The target was the V-type ATP synthase alpha chain from Archaea.

Target sequence: MGSDALPEDQQLTLEVARMIREYFLQQNAYHEVDTFCPMDKQFKLLKSIMSWGDKAHNALDGGAPIEDIMKLKSKDDLAKVKYEKEFDTALGVILKTMEDEFAKLRGK

Starting nanobody, numbered sequentially along the chain: QVQLVESGGGLVQAGASLRLSCAASGSIFSSRWSLFGWYRQAPGKQRELVAAILFDIGETNYADSVKGRFTISRDRAKNMVYLQMNSLKPEDTAVYYCNFLTVGRGEDSDSWGQGTQVTVSS

Folding the sequences together gives this model.
């Protein structure tokens, strides 16, 4: 919620852009654990962030309060998943959480 | 499906500039989240991200090794993405690839061009 003067759609777009930028900054600067990447790990994470963004915009368009979207656990989990030792397993859990969360926001 | 064609590579001396172009054709406007990236691969190394742009909104990101020297940009009307490379160093020698990444549209979410060689002599 950086800018209350902006339409909520633009606020959400800026937040997803921030999530992508944080991923790039951390991936390009230095890894604290070991050298990433296979390219497939990088693409999996970027695809997951972009999928979250698409689902978030659909939820907003469907009437979900932006505050509820911004509080979703999957959003925070995506920010941390690159540090997980078992990346593929952790990402799979996040993606399932994401599906469940957005389904609940749609009222089912 | 999206096809990408890179151009603009070549052999130059250290300190020179080059401008790479990536022409995109196909259905690139079906997604809110279209990310174009320039990657490079030097001999014996993994392909690494150099710069990326969120095509619709123009948000850009750069690897630390190229910040201040390289600029990614796009021309939305022409479906073009560019990489302006200034102050080139021998360490920038690589094949440069354009990449298109999108999600939630049913198309292939990672398309690659054929690559263009950039060689910087000392």
């Amino acid at each position: 919620m950086g800018s209350d003067a902006l339409p909520e759609d633009q606020q959400l777009t800026l937040e997803v852009a921030r999530m992508i930028r944080e991923y790039f900054l951390q991936q390009n600067a230095y890894h604290e654990v070991d050298t990433f990447c296979p390219m497939d790990k990088q693409f999996k994470l970027l695809k997951s962030i972009m999928s979250w963004g698409d689902k978030a915009h659909n939820a907003l368009d469907g009437g979900a309060p932006i505050e509820d979207i911004m509080k979703l656990k999957s959003k925070d989990d995506l920010a941390k998943v690159k540090y997980e030792k078992e990346f593929d397993t952790a990402l799979g859990v996040i993606l399932k959480t994401m599906e469940d969360e957005f389904a609940k926001l749609r009222g089912k | 499906q999206v096809q990408l064609v890179e151009s603009g590579g070549g052999l130059v001396q250290a300190g020179a500039s080059l401008r790479l172009s990536c022409a995109a054709s196909g259905s690139i406007f079906s997604s809110r989240w279209s990310l174009f990236g320039w990657y490079r691969q030097a001999p014996g190394k993994q392909r690494e991200l150099v710069a990326a742009i969120l095509f619709d909104i123009g948000e850009t990101n750069y690897a630390d090794s190229v910040k201040g020297r390289f600029t990614i940009s796009r021309d939305r009307a022409k479906n073009m993405v560019y990489l302006q490379m200034n102050s080139l160093k021998p360490e920038d020698t690589a094949v440069y690839y354009c990449n298109f990444l999108t999600v939630g549209r049913g198309e292939d979410s990672d398309s690659w061009g054929q690559g263009t060689q950039v060689t910087v002599s000392s």

All structures and binding outcomes here were predicted by modelling the two proteins together, and none was measured.

## Design 1: Glu59Trp

Glu59Trp, in the binder's CDR2, came out behind the starting design in the prediction. Glutamate had formed a salt bridge with target Arg21, whereas tryptophan lay against Ala17, Arg18 and Arg21. The added packing apparently did not repay the loss of the charge pair.

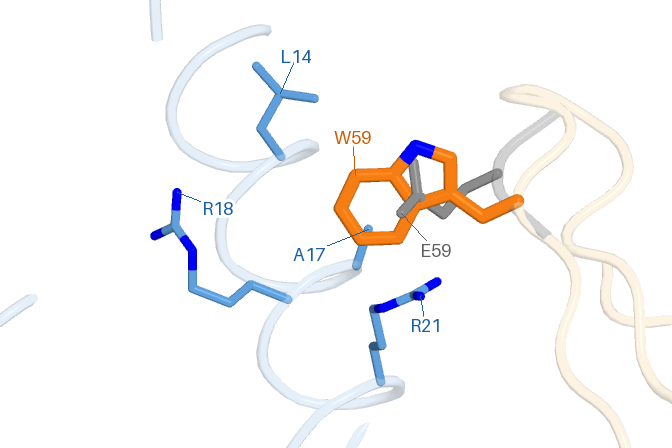
Glu59Trp near target Leu14, Ala17, Arg18 and Arg21, with the old side chain gray, the new one orange and target residues blue. Here and below, any dashes link polar atoms that lie close in one sampled model; only those that persist from model to model count as bonds in the text.

## Design 2: Leu54Ile

Leu54Ile, also in CDR2, left predicted affinity about the same. Both side chains touched target Ala17 and Ile20, suggesting that this nonpolar patch accepted either branching pattern. The starting nanobody remained the working design.

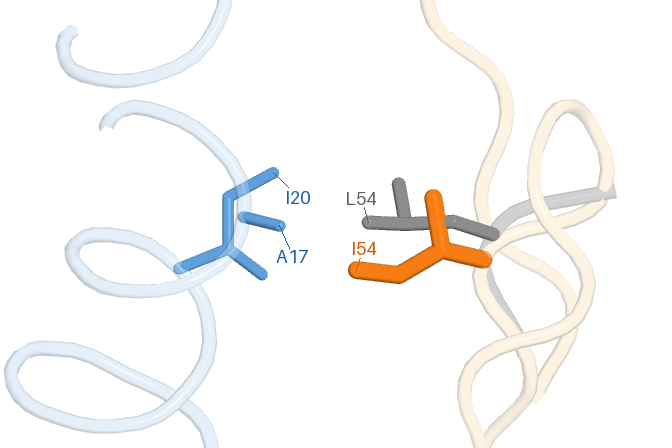
Leu54Ile beside target Ala17 and Ile20.

## Design 3: Arg32Gln and Trp33His

The CDR1 edits Arg32Gln and Trp33His gave a poorer predicted binder. Arginine had packed against and hydrogen-bonded to target His57 and formed a salt bridge with Asp61; glutamine made no lasting contact. Tryptophan had spanned target Thr13, Val16, Met50, Gly53, Asp54 and His57, but histidine reached only Thr13. The binder's Glu59 also lost its salt bridge. Either edit could have been responsible.

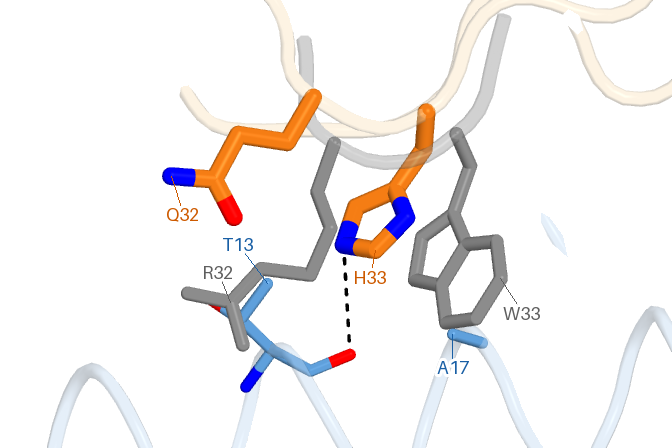
Arg32Gln and Trp33His near target Thr13 and Ala17, with the old binder laid onto the new pose.

## Design 4: Leu35Met and Leu101Ala

Leu35Met in CDR1 and Leu101Ala in CDR3 together finished level with the working design in the prediction. Methionine kept target Phe24 and Leu46 but lost Met50. Alanine kept Phe43 but fell short of Leu46, Lys47 and Met50. The contacts did not explain why thinner packing was tolerated, and neither edit was kept.

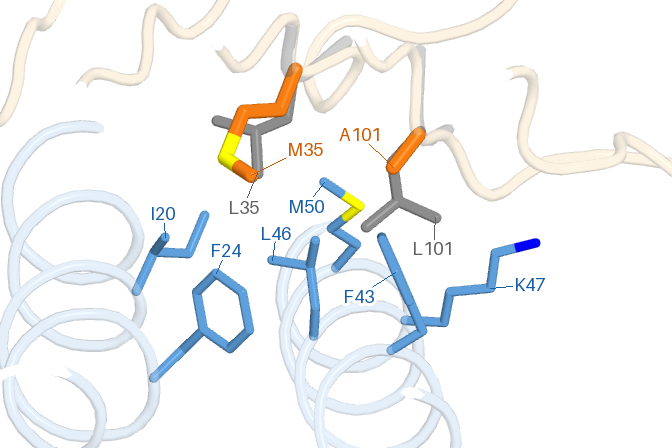
Leu35Met and Leu101Ala among target Ile20, Phe24, Phe43, Leu46, Lys47 and Met50.

## Design 5: Leu54Gln and Glu59Tyr

Combining Leu54Gln with Glu59Tyr was expected to reduce affinity. Glutamine only grazed target Ile20 and Met50, while tyrosine replaced the Arg21 salt bridge with packing against Ala17, Ile20 and Arg21. The binder shifted, its Arg32 gaining a salt bridge to target Asp54 as its Trp33 left His57. A polar amide may have suited the nonpolar patch poorly, although the edits could not be judged separately.

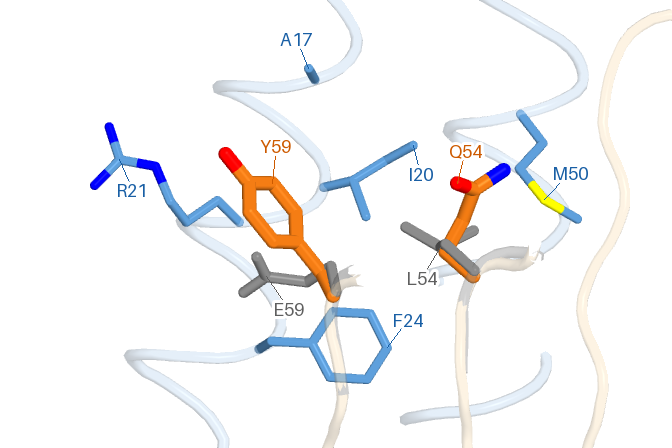
Leu54Gln and Glu59Tyr near target Ala17, Ile20, Arg21, Phe24 and Met50, with the old binder laid onto the new pose.

## Design 6: Arg32Ser

Arg32Ser came out far behind in the prediction, and the binder could no longer be placed reliably. Serine is too short and lacks the charge to reproduce arginine's interactions with target His57 and Asp61. Because this edit stood alone, it pointed to Arg32 as an anchor.

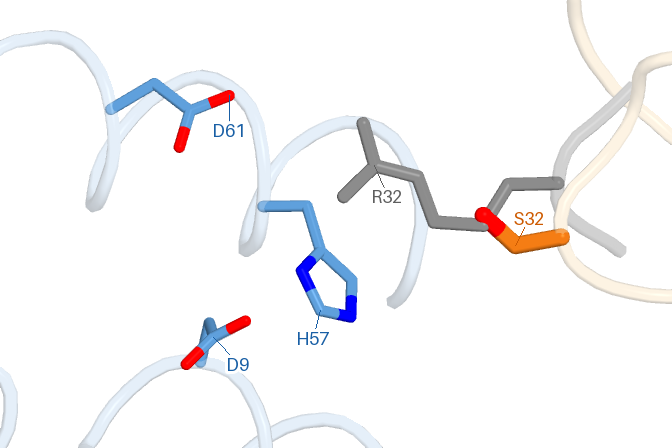
Arg32Ser near target Asp9, His57 and Asp61.

## Design 7: Ile57Ser and Ser109Tyr

With Ile57Ser in CDR2 and Ser109Tyr in CDR3, the nanobody was a poorer predicted binder. Isoleucine had rested against target Thr13, and Ser109 had only brushed Lys47. Losing the isoleucine's nonpolar packing was a plausible cause, but the modelled complex was too uncertain to show new contacts.

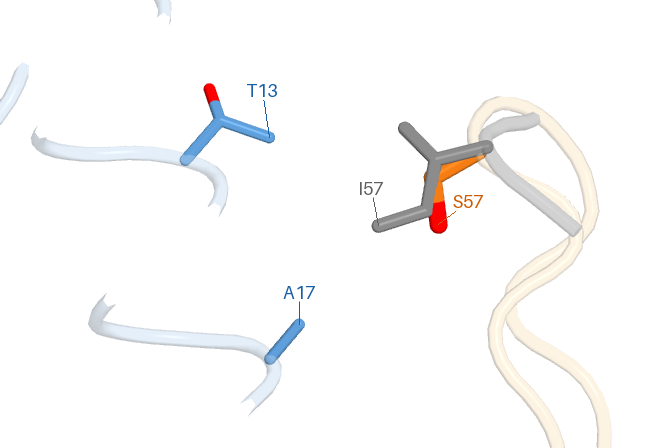
Ile57Ser near target Thr13 and Ala17.

## Design 8: Arg32Lys and Ile57Glu

Arg32Lys with Ile57Glu was expected to reduce affinity sharply, and no dependable binding position emerged. Lysine kept the positive charge but lacked arginine's flat, hydrogen-bonding guanidinium group, which may have mattered at target His57 and Asp61. Glutamate put a charge where isoleucine had met target Thr13, so either edit could have contributed.

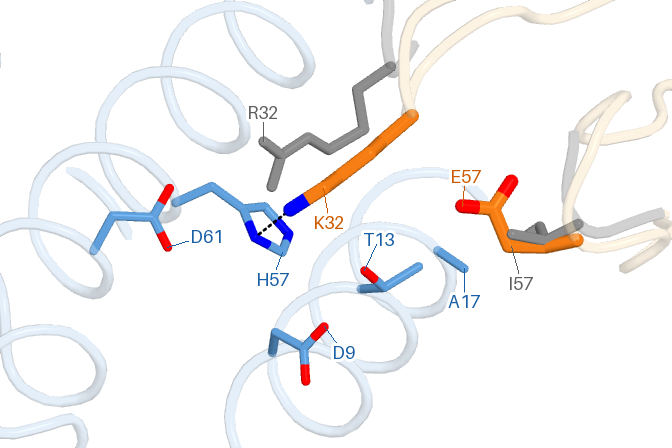
Arg32Lys and Ile57Glu near target Asp9, Thr13, Ala17, His57 and Asp61.

## Design 9: Leu54Trp and Asp110Glu

The prediction put Leu54Trp with the CDR3 edit Asp110Glu behind the working design. Leucine had contacted target Ala17 and Ile20, and aspartate had contacted Phe43. Tryptophan may have been too bulky, or the longer glutamate may have fitted badly; the placement was too uncertain to tell.

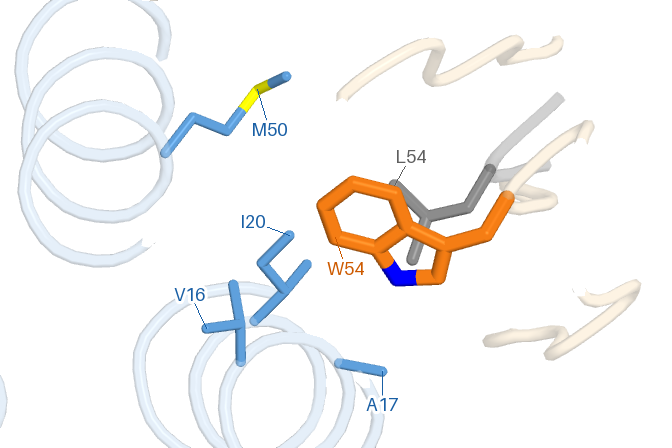
Leu54Trp near target Val16, Ala17, Ile20 and Met50.

## Design 10: Ser109Phe

Ser109Phe made no appreciable difference to predicted binding and was not kept. Serine had barely reached target Lys47, and phenylalanine found no steady partner. This tolerance of a ring hinted that Ile57Ser was the costlier edit in design 7, though tyrosine was never tried alone.

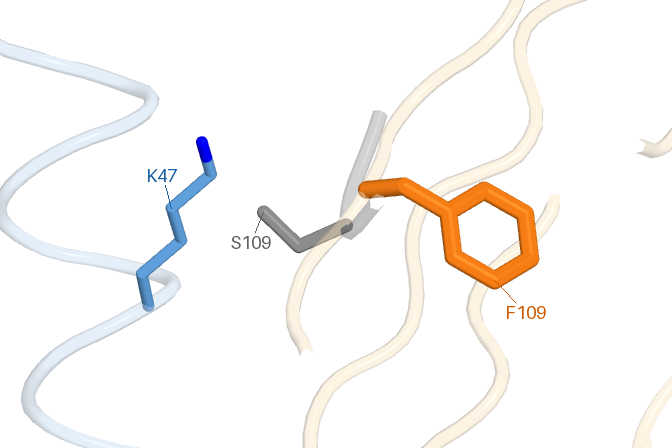
Ser109Phe near target Lys47.

## Design 11: Trp33Leu

Trp33Leu came out ahead in the prediction and became the working design. Of tryptophan's broad footprint, leucine retained only target Gly53, but other binder residues rearranged: Leu35 gained Ile20, Leu54 exchanged Ile20 for Met50, and Val103 gained Asp54. Removing the large ring may have let these neighbors settle better against the target's helices.

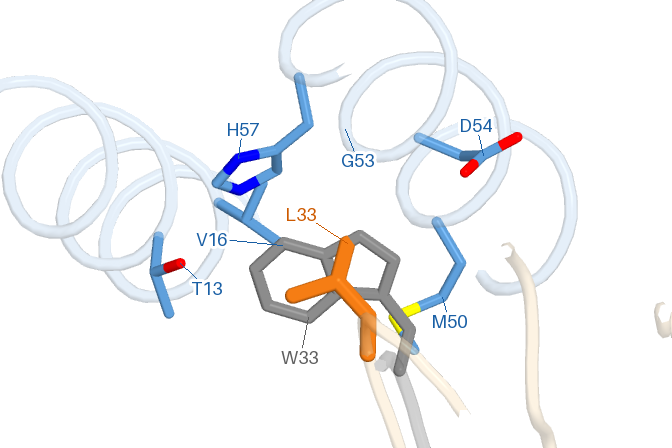
Trp33Leu among target Thr13, Val16, Met50, Gly53, Asp54 and His57.

## Design 12: Leu54Phe and Asp108Glu

Adding Leu54Phe and the CDR3 edit Asp108Glu was expected to enhance affinity, and both were carried forward. Leucine had touched target Ala17 and Met50; phenylalanine also covered Thr13, Val16 and Ile20, perhaps using room vacated by the binder's Trp33. The longer glutamate reached target Lys47, where aspartate had made no stable contact. Either edit could have supplied the gain.

Elsewhere, binder Leu33 gained target Asp54 and His57, and Asn61 hydrogen-bonded to the backbone of Ala17. The salt bridge from Glu59 to target Arg21 disappeared, suggesting it was dispensable in this arrangement.

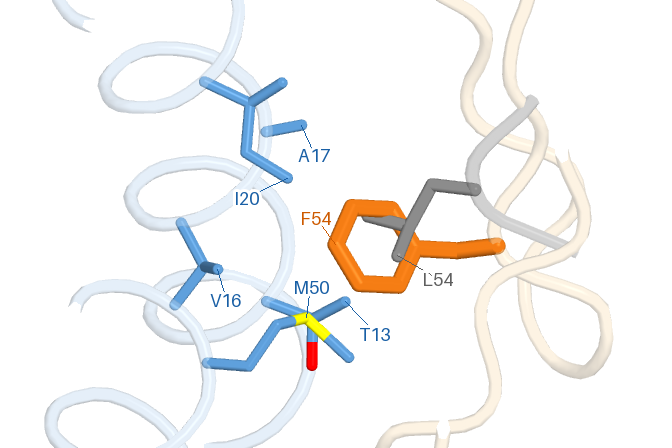
Leu54Phe among target Thr13, Val16, Ala17, Ile20 and Met50.

## Design 13: Asp110Val

Asp110Val produced a poorer predicted binder. In the working design, aspartate now formed a salt bridge with target Lys47 besides touching Phe43. Valine kept only the Phe43 contact, and the binder's Asn99 lost its own contact with that ring. The missing negative charge near the lysine probably contributed.

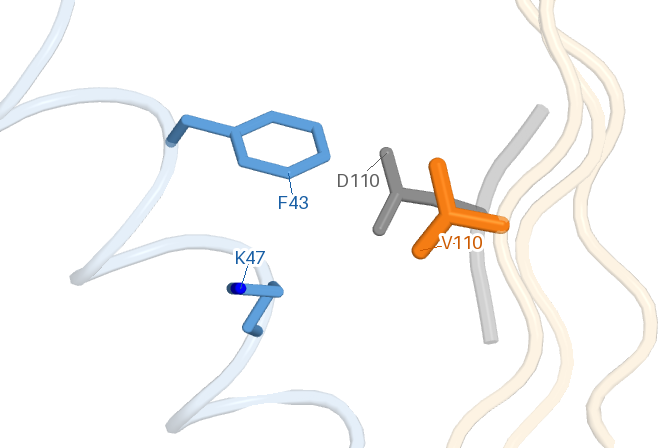
Asp110Val beside target Phe43 and Lys47.

## Design 14: Asn99Leu

Predicted affinity held roughly steady with Asn99Leu in CDR3, so the working design stayed as it was. Leucine met target Phe43 as asparagine had. Binder Leu33 gained target Val16, while Asp110 lost its salt bridge to Lys47. These changes may have offset each other, or that bridge alone may not have explained design 13.

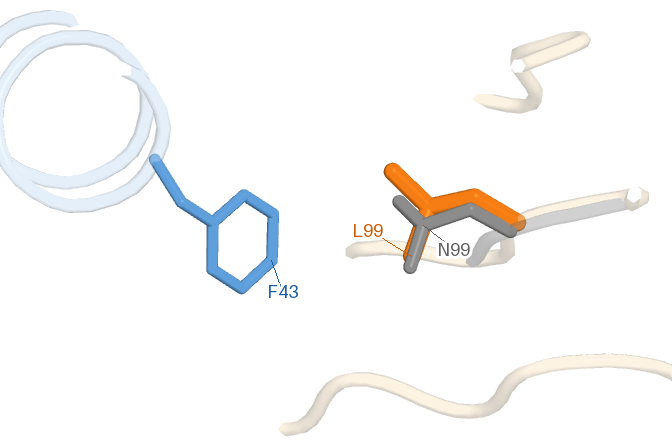
Asn99Leu beside target Phe43.

## Design 15: Gly104Val and Arg105Asn

The CDR3 pair Gly104Val and Arg105Asn gave a better predicted binder and entered the working design. Valine, like glycine, only skimmed target Asp54. Arginine had done no more, but asparagine hydrogen-bonded to Asp54 through its backbone and also to target Asn58. Those bonds offered a likely explanation, although valine might have helped by restricting the loop's flexibility.

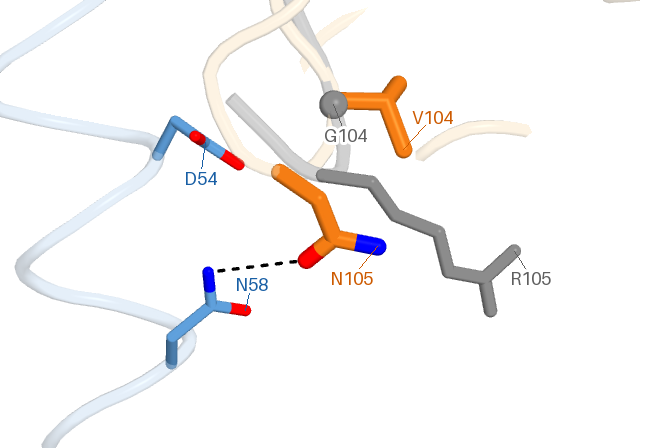
Gly104Val and Arg105Asn near target Asp54 and Asn58.

## Design 16: Leu33Ile

Leu33Ile fell behind the working design in the prediction. Leucine by now lay against target Val16, Gly53, Asp54 and His57. Isoleucine kept Gly53 and His57 and gained Met50, but lost Val16 and Asp54. The two are isomers, so branching nearer the backbone probably fitted this site less well.

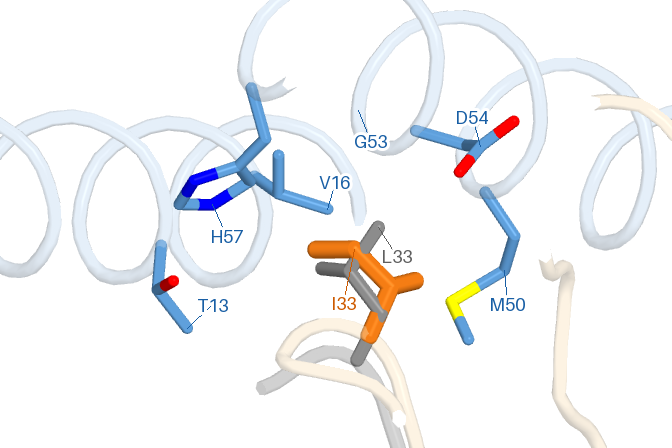
Leu33Ile among target Thr13, Val16, Met50, Gly53, Asp54 and His57.

## The final design

Design 15 was the best overall and came out far ahead of the start in the prediction, with a confidently modelled interface. It carried Trp33Leu, Leu54Phe, Gly104Val, Arg105Asn and Asp108Glu.

Final sequence: QVQLVESGGGLVQAGASLRLSCAASGSIFSSRLSLFGWYRQAPGKQRELVAAIFFDIGETNYADSVKGRFTISRDRAKNMVYLQMNSLKPEDTAVYYCNFLTVVNGEESDSWGQGTQVTVSS

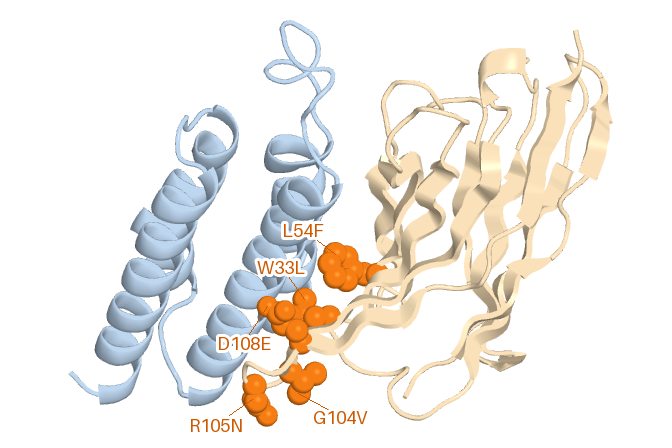
The final complex, with the target pale blue, the binder pale orange and side chains that differ from the start as orange spheres.

## What the target wants from a binder

The predictions favored well-fitted nonpolar side chains across the target's helices. At binder position 33, leucine did better than tryptophan or isoleucine. Alongside it, the best design had Phe54 covering target Thr13, Val16, Ala17, Ile20 and Met50, and Ile57 against Thr13 and Leu14. Binder Leu35, Leu101 and Val103 gathered around target Met50, while framework Tyr39 and Trp112 covered Met39 and Phe43.

Around this core, the predictions favored complementary polar groups: binder Arg32 against target His57 and Asp61, acidic Glu108 and Asp110 against Lys47, and hydrogen bonds from Asn105 and the Gly106 backbone to Asp54, with Asn105 also reaching Asn58.

They argued most strongly against replacing the binder's Arg32, and also against valine at 110 or tryptophan at 59. Glutamine or tryptophan at 54, tyrosine at 59 and polar residues at 57 appeared only in unfavorable pairs, so those warnings were less certain. Extra hydrophobicity at 99 or 109 brought no predicted benefit.